# Fitting a nanobody to the helices and strand edge of a STAS domain

This site on a STAS domain-containing protein poses a mixed chemical problem. An exposed strand edge offers backbone hydrogen bonds, while the neighboring helices and loops present nonpolar side chains, with charged residues close by. A binder has to cover the greasy surface without cutting polar groups off from water and leaving them unpaired.

The target, possibly one domain of the protein: MPSIATMAETLCALPLDGEIVLDVSALAAPDLSVVQLIHSLRSEATAQGGDVRLSAPAGEALTALLHRGGFTDAMTPDDNAFWFHGVPLQ

The starting nanobody (VHH): QLQLVESGGGLVQPGGSLRLSCEASGSTSGIIAMAWYRQAPGKQRELVAWIFNNGLIIYADSVKGRFTISRDNAKNTVYLQMNSLRPEDTAIYYCAATEYVDGIPYLHWGKGTPVTVSS

Modelled complex:
């Protein structure tokens, strides 16, 4: 099975210069590898002049994962808009 | 050798639906993601949708809500259900698969299946 680093390299080979929407609703039990893949996708799409957004704000499981992983500790306004569609975190 | 064969294209009226299929055969064990791209005459090939082995799905914004990508793991087949078709969806639709070989991803393409949306 390919690693997260391999999947990130796959993204670099793809045309991602358009506007794209991520559907995470099929992920029954998201893990940190999915968060890292999504970060890589955002970075590569931005480098190509594209844009990435979620189809819906992060659900409870993904939000809890982001907290446990420390991703919410220094969240930028851009990150808050991406993950939570601008809903303020406490 | 990895081979990708698309089917299901054709002529359809605006507002109609089509379901495209793409079967992967040959050396399929290295596939990590499958996708649909499309190319209209005189335009660059553009992403329609990706589906990754981990279940992550990516759509072009222009098709989100109208098109659904899915995969039959038992048959190494990816589908594209296209609803509410518009003339702007007219294109040759290409199946693609990413194969990992010695740390390098390769992108394989099918021959394409034409879709025409016209009255």
């Amino acid at each position: 099975m390919p690693s997260i680093a391999t999947m990130a390299e796959t993204l670099c080979a793809l045309p991602l210069d358009g506007e794209i929407v991520l559907d995470v609703s099929a992920l029954a039990a998201p893990d940190l590898s999915v968060v890292q893949l999504i970060h890589s996708l955002r970075s590569e799409a931005t480098a190509q002049g594209g844009d990435v957004r979620l189809s819906a704000p992060a659900g409870e499981a993904l939000t809890a994962l982001l907290h446990r992983g420390g991703f919410t500790d220094a969240m930028t306004p851009d990150d808050n808009a991406f993950w939570f569609h601008g809903v303020p975190l406490q | 050798q990895l081979q990708l064969v698309e089917s299901g294209g054709g002529l359809v009226q605006p507002g109609g639906s089509l379901r495209l299929s793409c079967e992967a055969s040959g050396s399929t064990s290295g596939i990590i993601a499958m996708a649909w791209y499309r190319q209209a005459p005189g335009k660059q090939r553009e992403l329609v949708a990706w589906i990754f082995n981990n279940g992550l799905i990516i759509y072009a914004d222009s098709v989100k809500g109208r098109f659904t990508i899915s995969r039959d793991n038992a048959k190494n087949t990816v589908y594209l259900q296209m609803n509410s078709l518009r003339p702007e969806d007219t294109a040759i639709y290409y199946c693609a698969a990413t194969e990992y070989v010695d740390g390098i991803p390769y992108l394989h393409w099918g021959k394409g299946t034409p879709v025409t949306v016209s009255s």

All structures and effects described here come from computation, with no experimental measurement. Numbering is sequential along each chain and follows no antibody scheme. Residues belong to the binder unless marked as the target's. Each candidate is made from the baseline, the best design so far, and compared with it.

## The CDR3 and CDR2 loops

Binder F52 rests on target M7, L56 on target L37, and P105 on target E9 and T10. What happens when F52N, L56H and P105A are made together?

The candidate ranks lower and is set aside. It has no reliable modelled pose, so its contacts are unknown. Making two nonpolar CDR2 residues polar may cost packing, but no single replacement can be blamed.

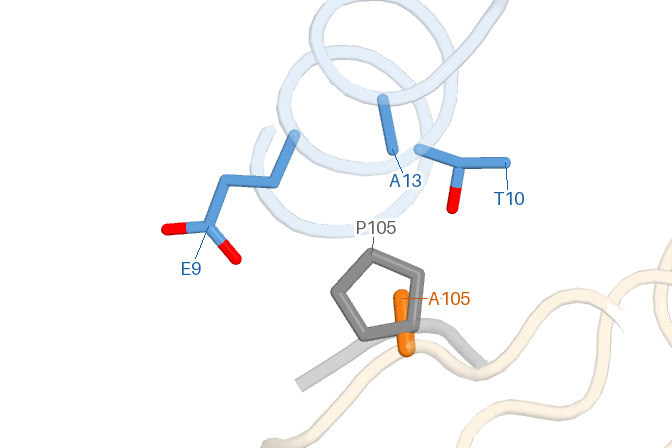
P105A near target E9, T10 and A13, with the candidate laid onto the baseline pose (old side chain gray, new one orange, target residues blue). Throughout, dashed lines are the polar contacts of just the one model drawn; some don't hold up in repeat predictions, and the text doesn't count them.

In CDR3, L107 lies against target L14. How does L107R fare?

It ranks about level, and leucine stays. The arginine only grazes target T10 and L14, and packing on target E9, L37 and L41 is lost elsewhere. The contacts do not explain why this costs so little.

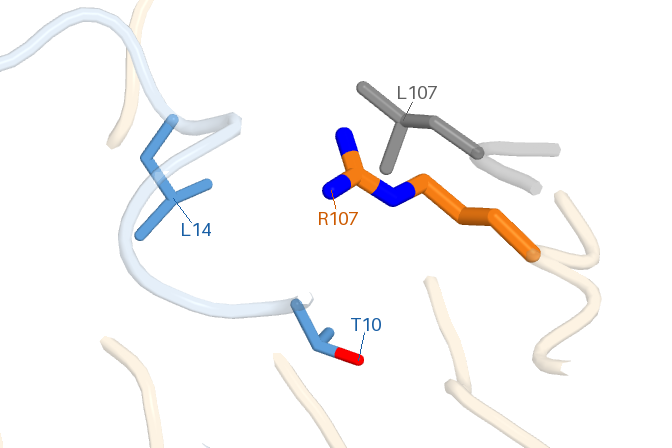
L107R beside target T10 and L14.

P105 sits on E9 and T10 in a target helix. What does P105Q do?

The prediction is essentially unchanged, so proline remains. Glutamine packs against target T10 and hydrogen-bonds to it, and W50 also reaches that threonine. The new bond may merely repay the cost of displacing water.

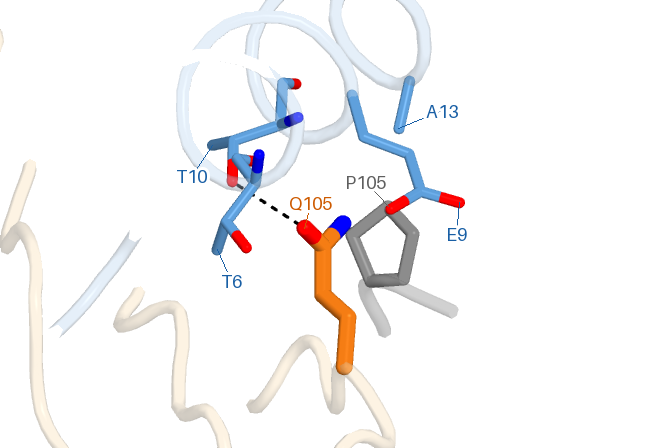
P105Q with target T6, E9, T10 and A13.

G55 in CDR2 lightly brushes target A26 and L27. What follows from adding a methyl group with G55A?

The replacement is computed to be neutral and is not kept. Alanine settles against target A26, a contact probably too small to matter.

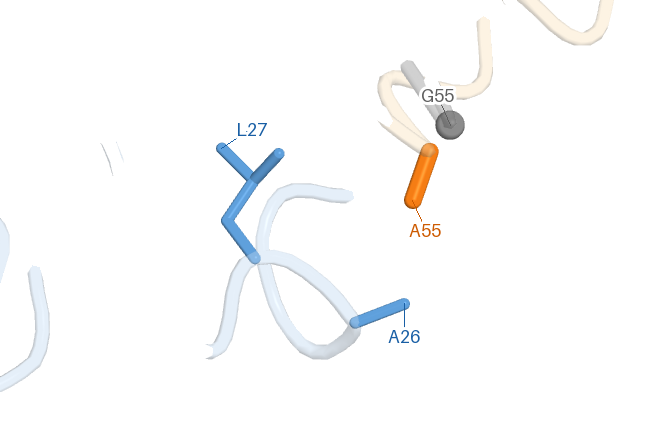
G55A next to target A26 and L27.

## The strand edge and its surroundings

I32 in CDR1 touches target P2 and T10, while Y59 in CDR2 shares a backbone hydrogen bond with target V21. Where do I32L and Y59F place the design?

The pair comes out ahead in the prediction and enters the baseline. L32 retains target P2, and F59 keeps the backbone bond while also packing on target V21. N54 gains target L27, but L56, I58 and K64 loosen from target L37, I20 and V21 respectively, and K64 approaches the like-charged target R53. A ring without a hydroxyl may suit the valine better, although neither replacement is tested alone.

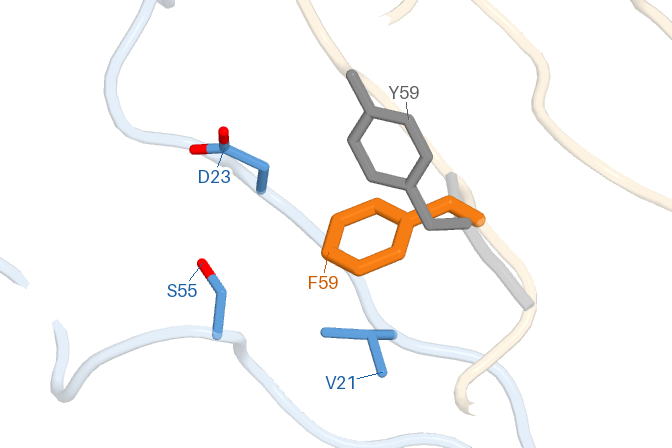
Y59F with target V21, D23 and S55.

L56 now only skims target D23, V24, L27 and L37. What is the effect of L56D?

It is predicted to diminish binding greatly, and the baseline stands. No dependable pose emerges. A carboxylate here would probably shed water among nonpolar side chains and might be repelled by target D23.

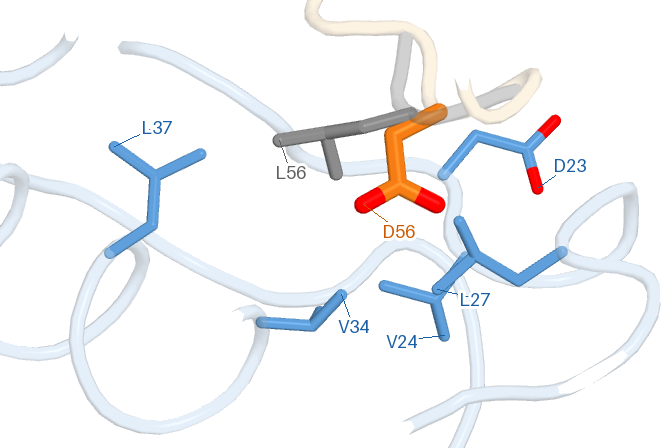
L56D laid onto the baseline pose, near target D23, V24, L27, V34 and L37.

Starting from the same leucine and its light contacts, how does L56H compare with the baseline?

It ranks far lower and is dropped, again without a trustworthy pose. Histidine is mostly uncharged, so charge alone is unlikely to explain both results. The position seems to need nonpolar character and a suitable shape, even though leucine's contacts look slight.

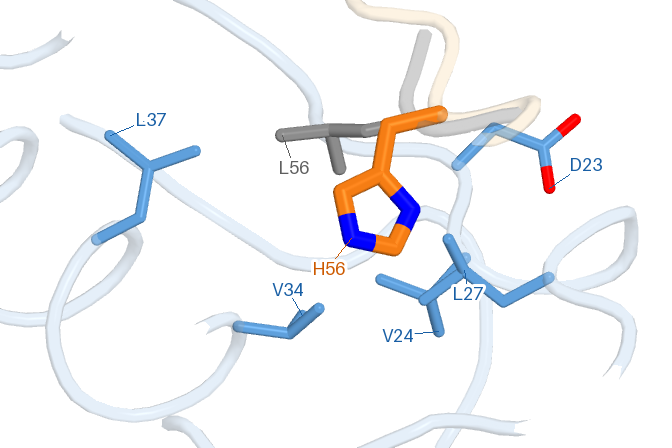
L56H laid onto the baseline pose, near target D23, V24, L27, V34 and L37.

L32 rests on target P2, while G55 and L56 brush the target surface around D23 and L27. What comes of combining L32Y, G55Y and L56V?

The combination is computed to be unfavorable and is not carried forward. Its placement on the target is uncertain. The tyrosines may crowd the interface, or valine may have too little reach, and these effects cannot be separated.

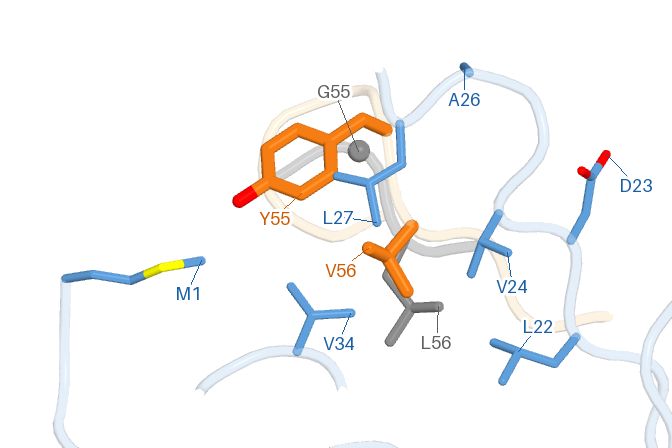
G55Y and L56V with target M1, L22, D23, V24, A26, L27 and V34.

W50 meets target L14, F52 meets target M7 and L11, and L56 grazes the patch around target L27. How does a candidate with W50F, F52Y and L56Y rank?

It comes out far behind in the prediction, leaving the baseline intact. With no reliable pose, the cause is open. Both tyrosines bring hydroxyls toward nonpolar surface, and the smaller ring at position 50 may also remove support.

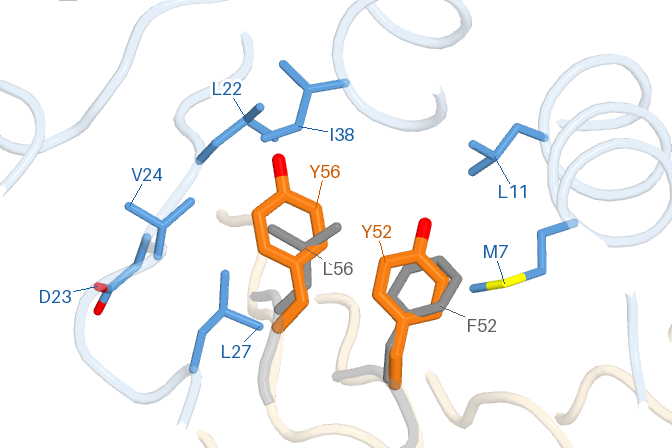
F52Y and L56Y laid onto the baseline pose, with target M7, L11, L22, D23, V24, L27 and I38.

F59 engages target V21 through both its backbone and its side chain. What does F59M change?

The ranking hardly moves, and phenylalanine is retained. Methionine preserves the backbone bond but loses the packing on target V21, which K64 takes up. The backbone pairing may matter more here than the exact side chain.

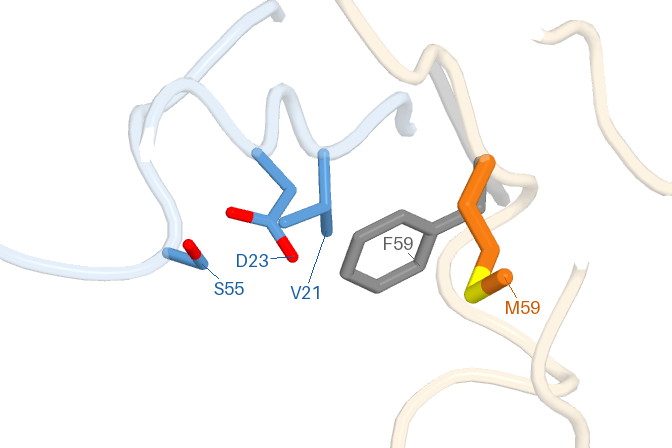
F59M with target V21, D23 and S55.

## The CDR2 turn and the nonpolar face

N54 lies against target L27. What is predicted for N54F?

This replacement is predicted to boost binding and joins the baseline. The ring contacts target M7, L27, V34 and L37. With its present neighbors in the loop, it probably covers nonpolar surface that the small, polar asparagine cannot.

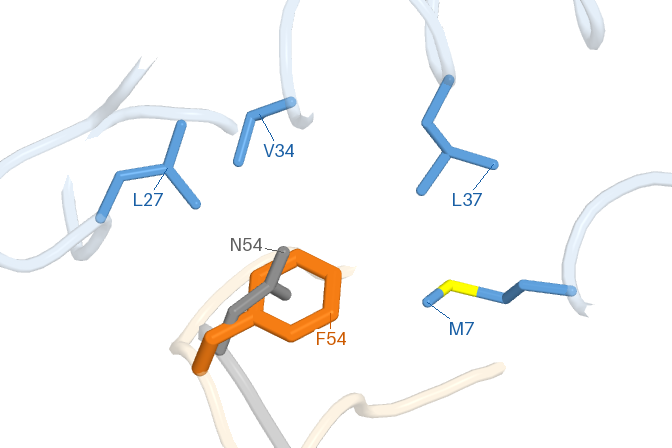
N54F among target M7, L27, V34 and L37.

F54 now covers that cluster, L56 skims its edge, and L107 rests on target L14. How do F54P, L56I and L107I fare together?

The candidate ranks higher, and all three replacements are carried forward. P54 only brushes target A26, but I56 packs against target L27 and L37, and I107 spans target A13 and L14. I58 regains target I20 and K64 regains target V21, while F52 loses target L11 and F59 its packing on target V21. Proline may stiffen the turn as isoleucine takes over part of the cluster, though this comparison cannot divide the credit.

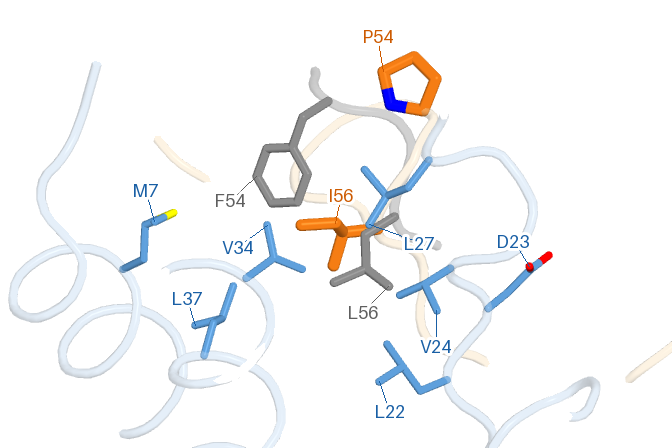
L56I and F54P with target M7, L22, D23, V24, L27, V34 and L37.

I58 contacts target I20 on the strand and target L41 in a helix. What is the result of I58M?

It is computed to be favorable and becomes the baseline. Methionine keeps both contacts and adds target L22, while framework L47 reaches target I20. A longer, unbranched side chain probably fits more easily between strand and helix.

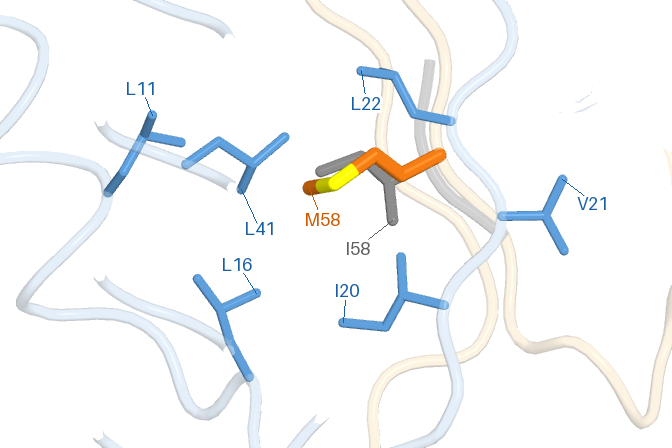
I58M with target L11, L16, I20, V21, L22 and L41.

P54 has only a glancing contact with target A26, and I107 lies on target A13 and L14. What happens with P54F and I107L?

The pair ranks far lower and is discarded. F54 packs on target M7 alone, and L107 keeps only target L14. W50 gains target L14 as Y37 loses it, and W109 loses target P15. The binder may sit differently, and either replacement could contribute.

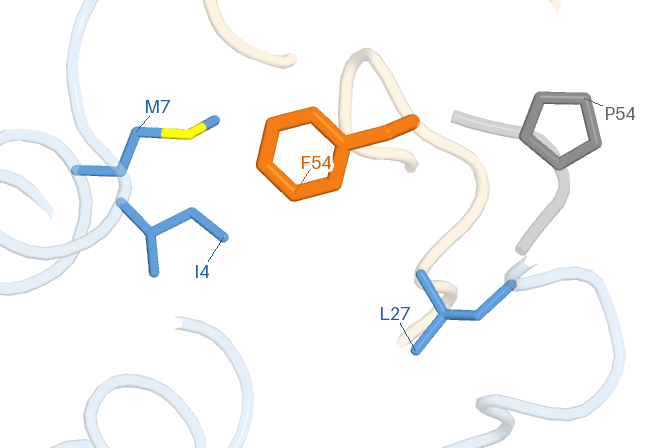
P54F with target I4, M7 and L27, the baseline binder laid onto the candidate's pose.

I57 shares a backbone hydrogen bond with target D23. With P54 still near target A26 and I107 on target A13 and L14, what do P54F, I57F and I107L do together?

They are computed to be strongly unfavorable, so the baseline holds. F57 preserves the backbone bond, F54 meets target M1 and M7, and L107 keeps only target A13. W50 gains target L14 and F52 gains target L37. These contacts do not account for so large a drop, but the replacements shared with the previous candidate are plausible causes.

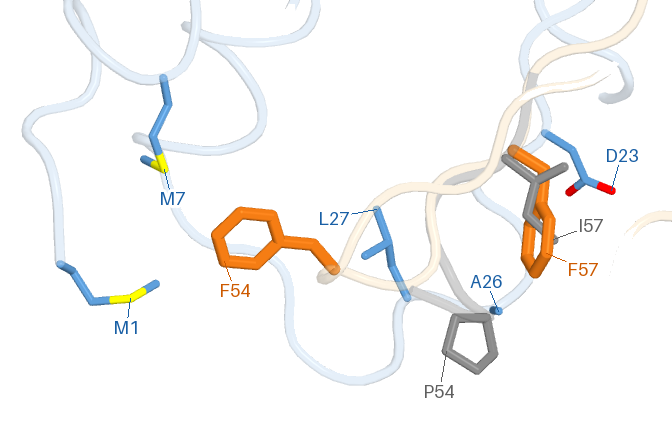
I57F and P54F with target M1, M7, D23, A26 and L27.

What about P54F alone, replacing the proline that just reaches target A26?

It is predicted to diminish binding sharply, and proline stays. The ring touches target M1, M7 and L37, W50 gains target L14, and I56 gains target L22. However, F52 loses target M7 and W109 loses target P15. Phenylalanine outranks asparagine alongside L56 and I58, yet falls far below proline alongside I56 and M58. One inference is that this version of the loop depends on proline's shape, and that the ring competes with F52 for target M7.

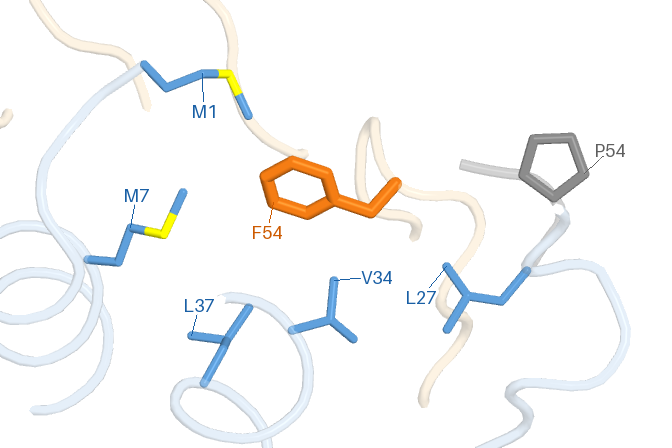
P54F with target M1, M7, L27, V34 and L37, the baseline binder laid onto the candidate's pose.

## The whole interface

The best design is the baseline established by I58M. It carries I32L, N54P, L56I, I58M, Y59F and L107I, ranks far higher than the start, and has a confidently predicted interface.

Its sequence: QLQLVESGGGLVQPGGSLRLSCEASGSTSGILAMAWYRQAPGKQRELVAWIFNPGIIMFADSVKGRFTISRDNAKNTVYLQMNSLRPEDTAIYYCAATEYVDGIPYIHWGKGTPVTVSS

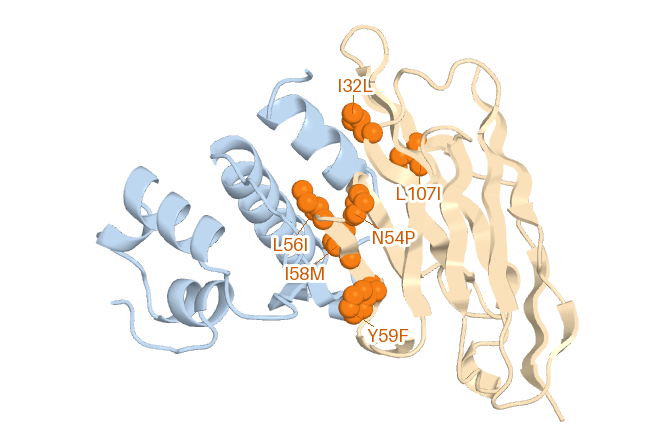
The final complex, with the target pale blue, the binder pale orange, and side chains that differ from the start as orange spheres.

The predictions favor a binder that pairs with the strand edge, using the backbones of I57, F59 and D61 to bond with target D23, V21 and E19. D61 adds a salt bridge to target R53, and position 59 accepts phenylalanine or methionine.

Beside this pairing, they favor well-fitted nonpolar side chains: flexible methionine at 58 against target I20, L22 and L41, isoleucine or leucine at 56 near target L27, and proline at 54 when I56 and M58 are present. F52 covers target M7, although it is never varied alone. L32, Y37, T98, Y100, P105, I107 and W109 spread the contact along the target from P2 to P15, with positions 105 and 107 each tolerating a polar replacement.

The predictions argue against polar or charged residues at 56, and against exchanging P54 for phenylalanine in the final loop. They also caution against choosing a side chain for its extra contacts alone, since its computed value can depend on its neighbors.